Target, an NAD-dependent epimerase/dehydratase family protein from Campylobacter concisus: MAVLIIGGSGFVGSNLTKHLLSKKLNVIVYVHQNFGFLDNFEHVNLKYIRNFEELGSKKEQIDCIYHCASLIRSKIQVFECFYESNVRLTLEVISLAKKLNIKQLVYVSTASIFSRPEKARIFNEDSIPNPSSYYGLTKYISEKILYTEFKNTDIKISIVRFPSIFGRNDIDGIVKLFYDNAISH

Starting minibinder, 66 residues: MTETEAGEAMFREFQTVLDNGATPEQEDRIAELLAARIRRVWRADTDEERADAVDDYFEDVEEVLR

The site was largely helical. Target residues Phe79, Tyr83, Val87, Leu91, Leu137, Tyr140, Ile141 and Ile145 formed a nonpolar face, bordered by charged residues including Arg88, Lys144 and Glu149. The binder laid its first two helices across it. Below, residues numbered 79 and higher belong to the target, and lower numbers to the binder. All structures were modeled, and every binding outcome is a prediction from those models, not a measurement. Each candidate was compared with the incumbent, the best design so far.

The first candidate carried Leu34His/Arg39Glu in helix 2. Leu34 had packed on target Ile141, while Arg39 had lain against Ile145 and Thr148 and formed a salt bridge with Glu149. The pair was predicted to bind far worse, and no reliable binding arrangement emerged. A polar ring beside Ile141 and a carboxylate facing Glu149 were both plausible causes.

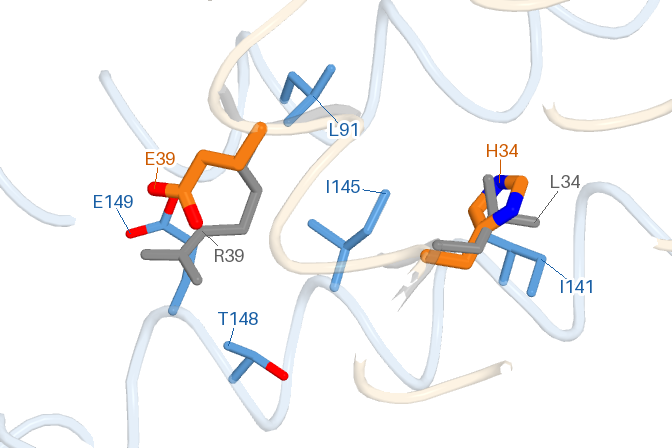
Leu34His/Arg39Glu laid onto the earlier design's pose near Ile141, Ile145 and Glu149, with old side chains gray, new ones orange and target residues blue. These views use one predicted model apiece and draw its polar contacts as dashes; a bond that most other predictions lack is treated as absent in the text.

Ala35Gly removed a helix 2 methyl group that had rested on Lys144 and Ile145. Predicted affinity was essentially unchanged, and the incumbent stayed. Glycine only grazed Ile141 and Ile145, suggesting that the methyl had contributed little.

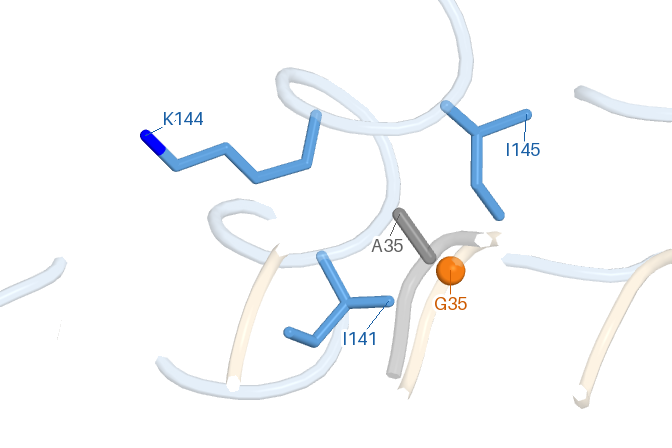
Ala35Gly beside target Ile141, Lys144 and Ile145.

Asn20His changed a helix 1 residue with no lasting target contact. By the model, this candidate was about as likely to bind, and it was not kept. Histidine found no steady partner either.

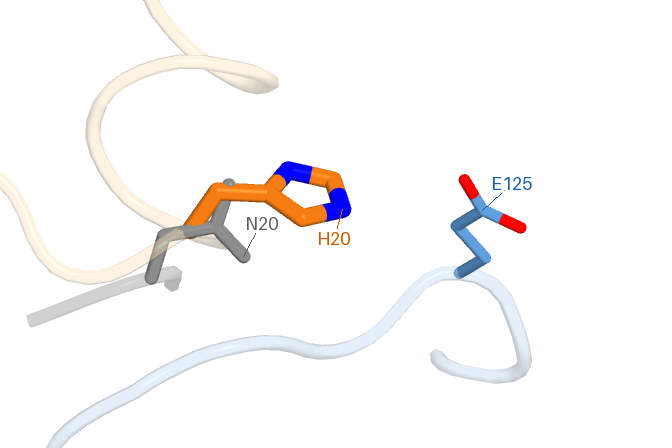
Asn20His with target Glu125.

Glu27Val/Ala36Leu placed branched nonpolar side chains at two helix 2 positions that had not steadily engaged the target. The pair was expected to enhance affinity and became the incumbent. Val27 brushed Tyr140, and Leu36 brushed Thr148. Extra nonpolar cover at the rim may have helped, but such light contacts explained little, and neither substitution was tested alone.

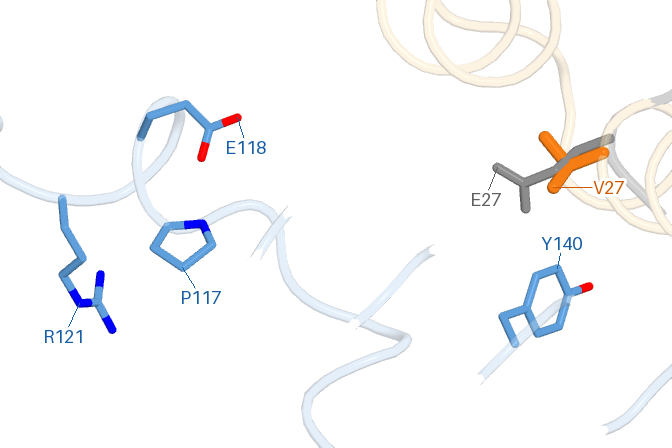
Glu27Val near target Tyr140, Pro117, Glu118 and Arg121.

Phe14Tyr added a hydroxyl to a helix 1 ring that had nestled against Leu137, Tyr140 and Ile141. The model predicted worse binding, so it was dropped. Tyr14 kept only Leu137, although binder Ile38 picked up Tyr83. The hydroxyl was probably hard to accommodate in this nonpolar patch and displaced the ring.

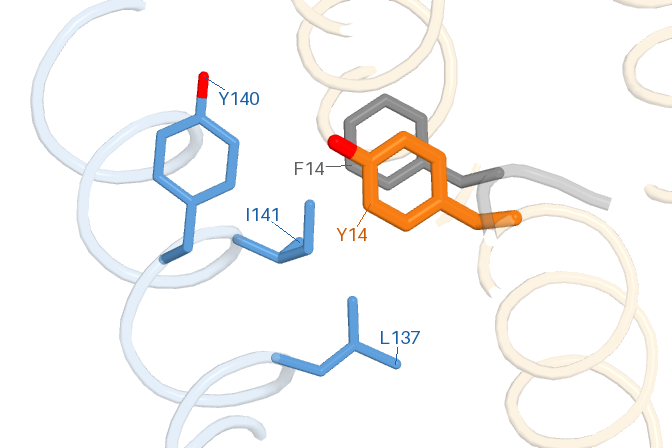
Phe14Tyr among target Leu137, Tyr140 and Ile141.

Ala31Ile enlarged a helix 2 residue that had sat against Tyr140 and Lys144. It was predicted to destabilize the complex severely and was discarded. Ile31 retained Tyr140, but Phe14 lost Tyr140 and Ile141, and Gln15 lost Leu137. A new Glu32 salt bridge to Lys144 and packing of Trp42 on Arg88 did not compensate. The branched side chain likely wedged the surfaces apart where only a small one fitted.

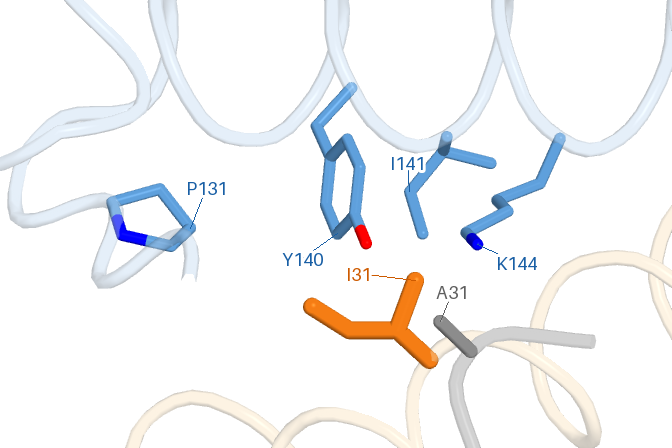
Ala31Ile with target Tyr140, Ile141 and Lys144.

Leu34Met revisited the helix 2 contact with Ile141. Expected affinity held about level, leaving the incumbent in place. Methionine still packed on Ile141, though Glu3 lost a hydrogen bond to Tyr83. A flexible nonpolar chain of similar size apparently did the same job as leucine.

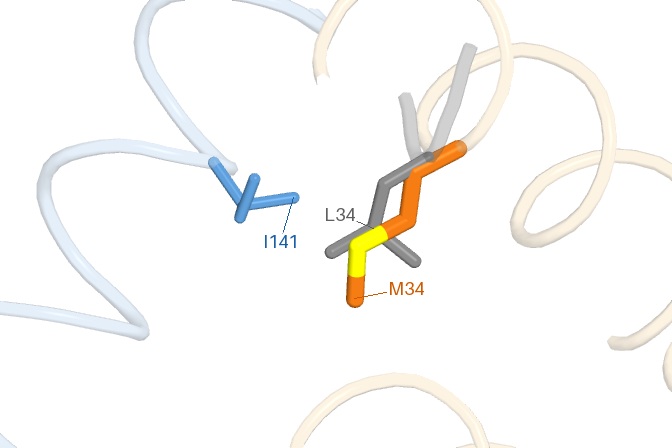
Leu34Met against target Ile141.

Thr4Arg/Gly7Trp altered the start of helix 1. Thr4 had touched Glu80 and hydrogen-bonded to Arg88, while Gly7 had only skimmed Phe79 and Tyr83. This candidate was less likely to bind, by the model, and was set aside. Arg4 formed a salt bridge with Glu80, and Trp7 and Trp42 gained Tyr83 and Arg88, respectively. However, the hydrogen bond from position 4 disappeared, Glu3 came away from Tyr83, and Gln15 left Leu137. The bulky indole may have shifted the helix, but its effect could not be separated from that of the arginine.

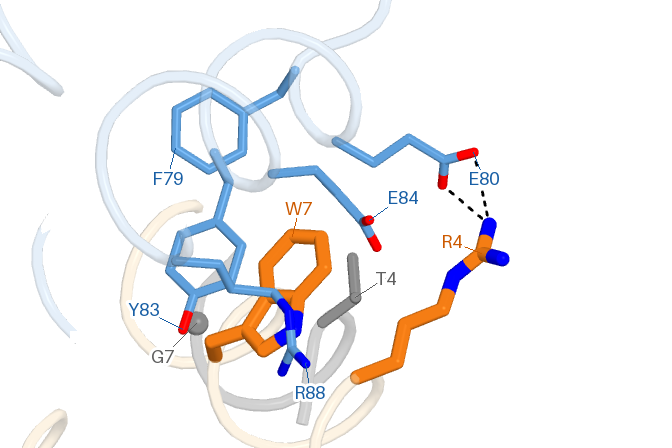
Thr4Arg/Gly7Trp near target Phe79, Glu80, Tyr83 and Arg88.

Gly7Ala put a methyl on the same glycine, just off Phe79 and Tyr83. This substitution was predicted to stabilize the complex and joined Val27 and Leu36 in the incumbent. Ala7 packed on both target rings. Glu3 also settled against Arg88 and Ile38 against Tyr83, while Phe11 gave up Tyr83. The methyl probably filled a small gap without crowding it, and alanine also favors a helix more than glycine does.

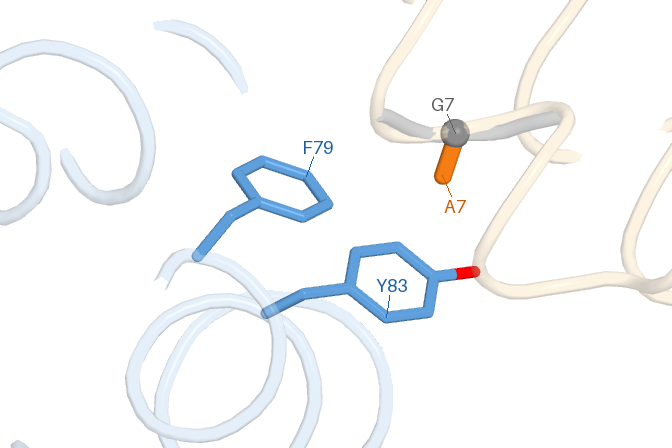
Gly7Ala beside target Phe79 and Tyr83.

Gln15Asp replaced a helix 1 side chain that had hydrogen-bonded to the Ser132 backbone and leaned on Leu137. No appreciable change in affinity was predicted, and glutamine stayed. Asp15 kept Leu137 and formed a salt bridge with Arg116, which binder Leu18 now touched too. One polar interaction seemed to have been traded for another of similar worth.

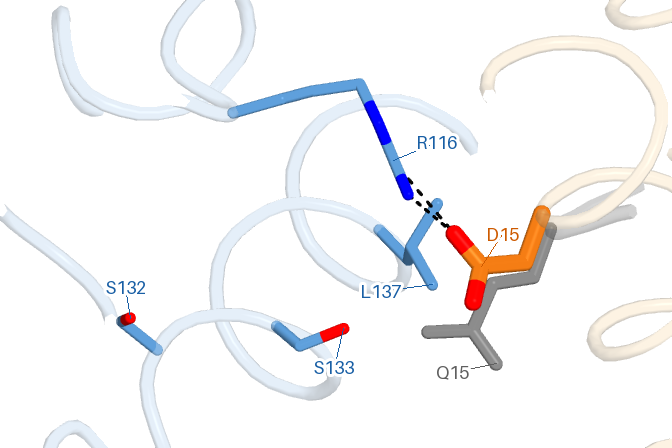
Gln15Asp with target Arg116, Ser132 and Leu137.

Glu3Asp/Phe11Asn changed two helix 1 residues. Glu3 had packed on Tyr83 and Arg88, hydrogen-bonding to the former and forming a salt bridge with the latter. Phe11 had lain among Phe79, Leu137, Thr138 and Ile141. A large reduction in affinity was expected, and the pair was rejected. The shorter Asp3 kept only the salt bridge, and Asn11 lost Thr138 and Ile141. Lost reach and a polar amide in a nonpolar hollow could each have contributed.

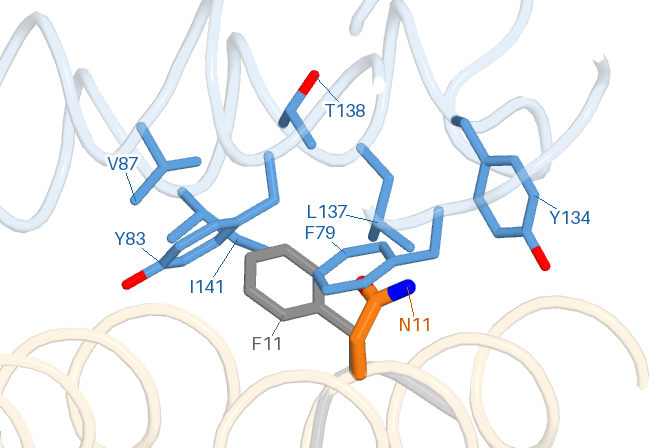
Phe11Asn among target Phe79, Leu137, Thr138 and Ile141.

Phe14Leu/Ile38Val trimmed a nonpolar residue on each helix. Phe14 had contacted Leu137, Tyr140 and Ile141, and Ile38 had contacted Tyr83 and Ile145. The candidate was predicted to bind about as well and did not displace the incumbent. Leu14 held Leu137 and Ile141, while Val38 lightly touched Tyr83, Val87, Leu91 and Ile145. Alongside the tyrosine result, this suggested that position 14 tolerated a smaller nonpolar residue more readily than a longer, hydroxyl-tipped one.

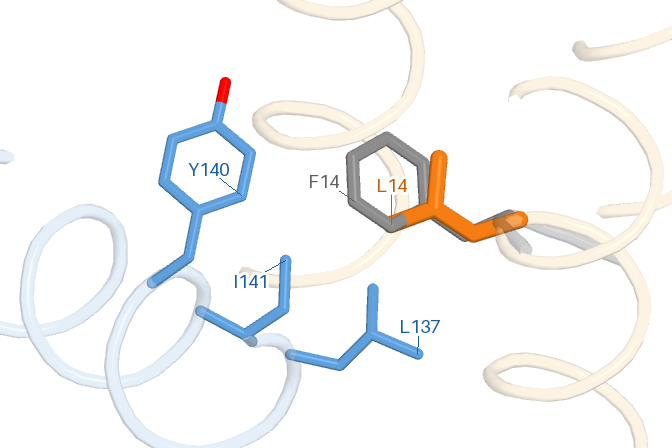
Phe14Leu with target Leu137, Tyr140 and Ile141.

Glu3Lys reversed the charge of the helix 1 residue that had engaged Tyr83 and Arg88. The model made binding far less likely, so glutamate was retained. Lys3 had no persistent target contact, and Phe11 replaced Ile38 against Tyr83. Lysine could not accept a hydrogen bond as glutamate did and was probably repelled by Arg88.

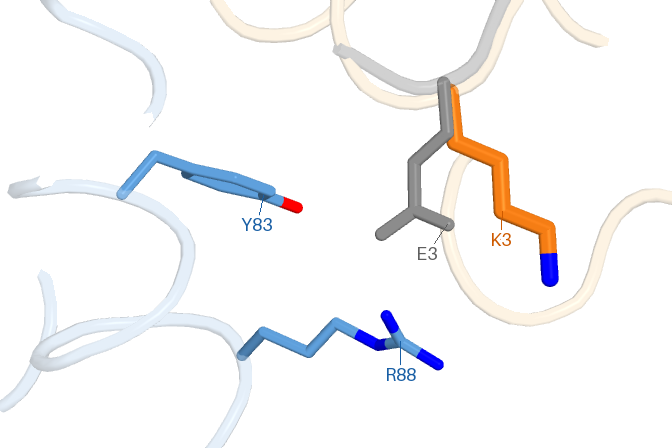
Glu3Lys near target Tyr83 and Arg88.

Glu3Tyr/Arg39Tyr exchanged a charged residue on each helix for an aromatic one. Glu3 had paired with Arg88 and hydrogen-bonded to Tyr83, while Arg39 had paired with Glu149 despite lying near the positive Lys98. The complex was predicted to be much less stable, and neither substitution was carried forward. Tyr3 preserved the hydrogen bond and packing, Tyr39 lay on Leu91 and Glu149, and Ile38 gained Leu91. Both salt bridges were gone, however, Ala7 lost Phe79, and Gln15 lost Ser132 and Leu137. Aromatic packing apparently could not replace the charge pairs, though each position's share was unresolved.

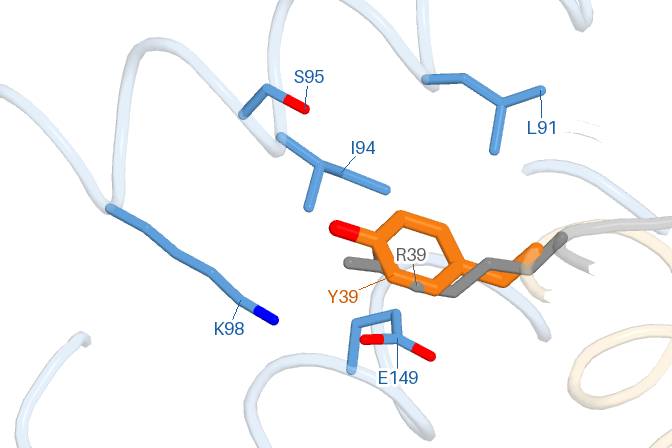
Arg39Tyr with target Leu91, Lys98 and Glu149.

Leu18Tyr/Ala35Leu enlarged Leu18 in helix 1, which had rested on Pro131, and Ala35 in helix 2, which had rested on Lys144 and Ile145. The pair was expected to reduce affinity sharply and was abandoned. The model could not place the binder with confidence. Crowding at position 35 would fit the earlier tolerance of glycine, but Tyr18 could equally have been responsible.

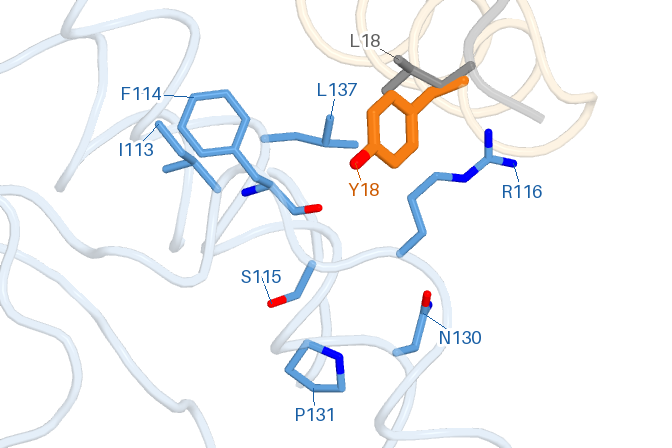
Leu18Tyr near target Arg116, Pro131 and Leu137.

The best design overall carried Gly7Ala/Glu27Val/Ala36Leu. It was predicted to bind better than the starting design, with a confidently modeled interface.

Final sequence: MTETEAAEAMFREFQTVLDNGATPEQVDRIAELLALRIRRVWRADTDEERADAVDDYFEDVEEVLR

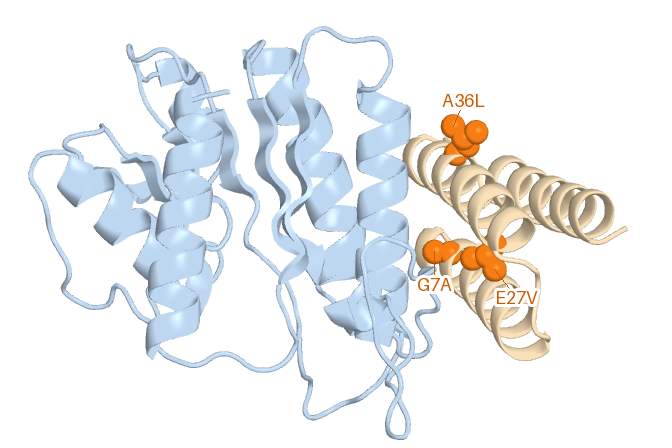
The final complex, with the target pale blue, the binder pale orange and side chains that differ from the start as orange spheres.

For this target, the predictions favored a closely fitted nonpolar center flanked by complementary charges. Binder Phe11, Phe14, Leu34 and Ile38 covered the face running from target Phe79 and Tyr83 to Leu137, Ile141 and Ile145, with Trp42 on Leu91. Methionine was tolerated at 34, as was leucine at 14 together with valine at 38. Small residues suited the close approaches: alanine at 7 and 31, and alanine or glycine at 35. At the edges, the models favored glutamate at 3 for Arg88 and Tyr83, arginine at 39 for Glu149 on the evidence of paired substitutions only, and Val27 with Leu36 as a pair. Position 15 accepted glutamine or aspartate.

The clearest things to avoid, by prediction, were a positive charge at 3, branched bulk at 31 and an added hydroxyl at 14. Polar residues at 11 or 34, arginine at 4 and larger residues at 7, 18 or 35 were also suspect, although they had appeared only in combinations.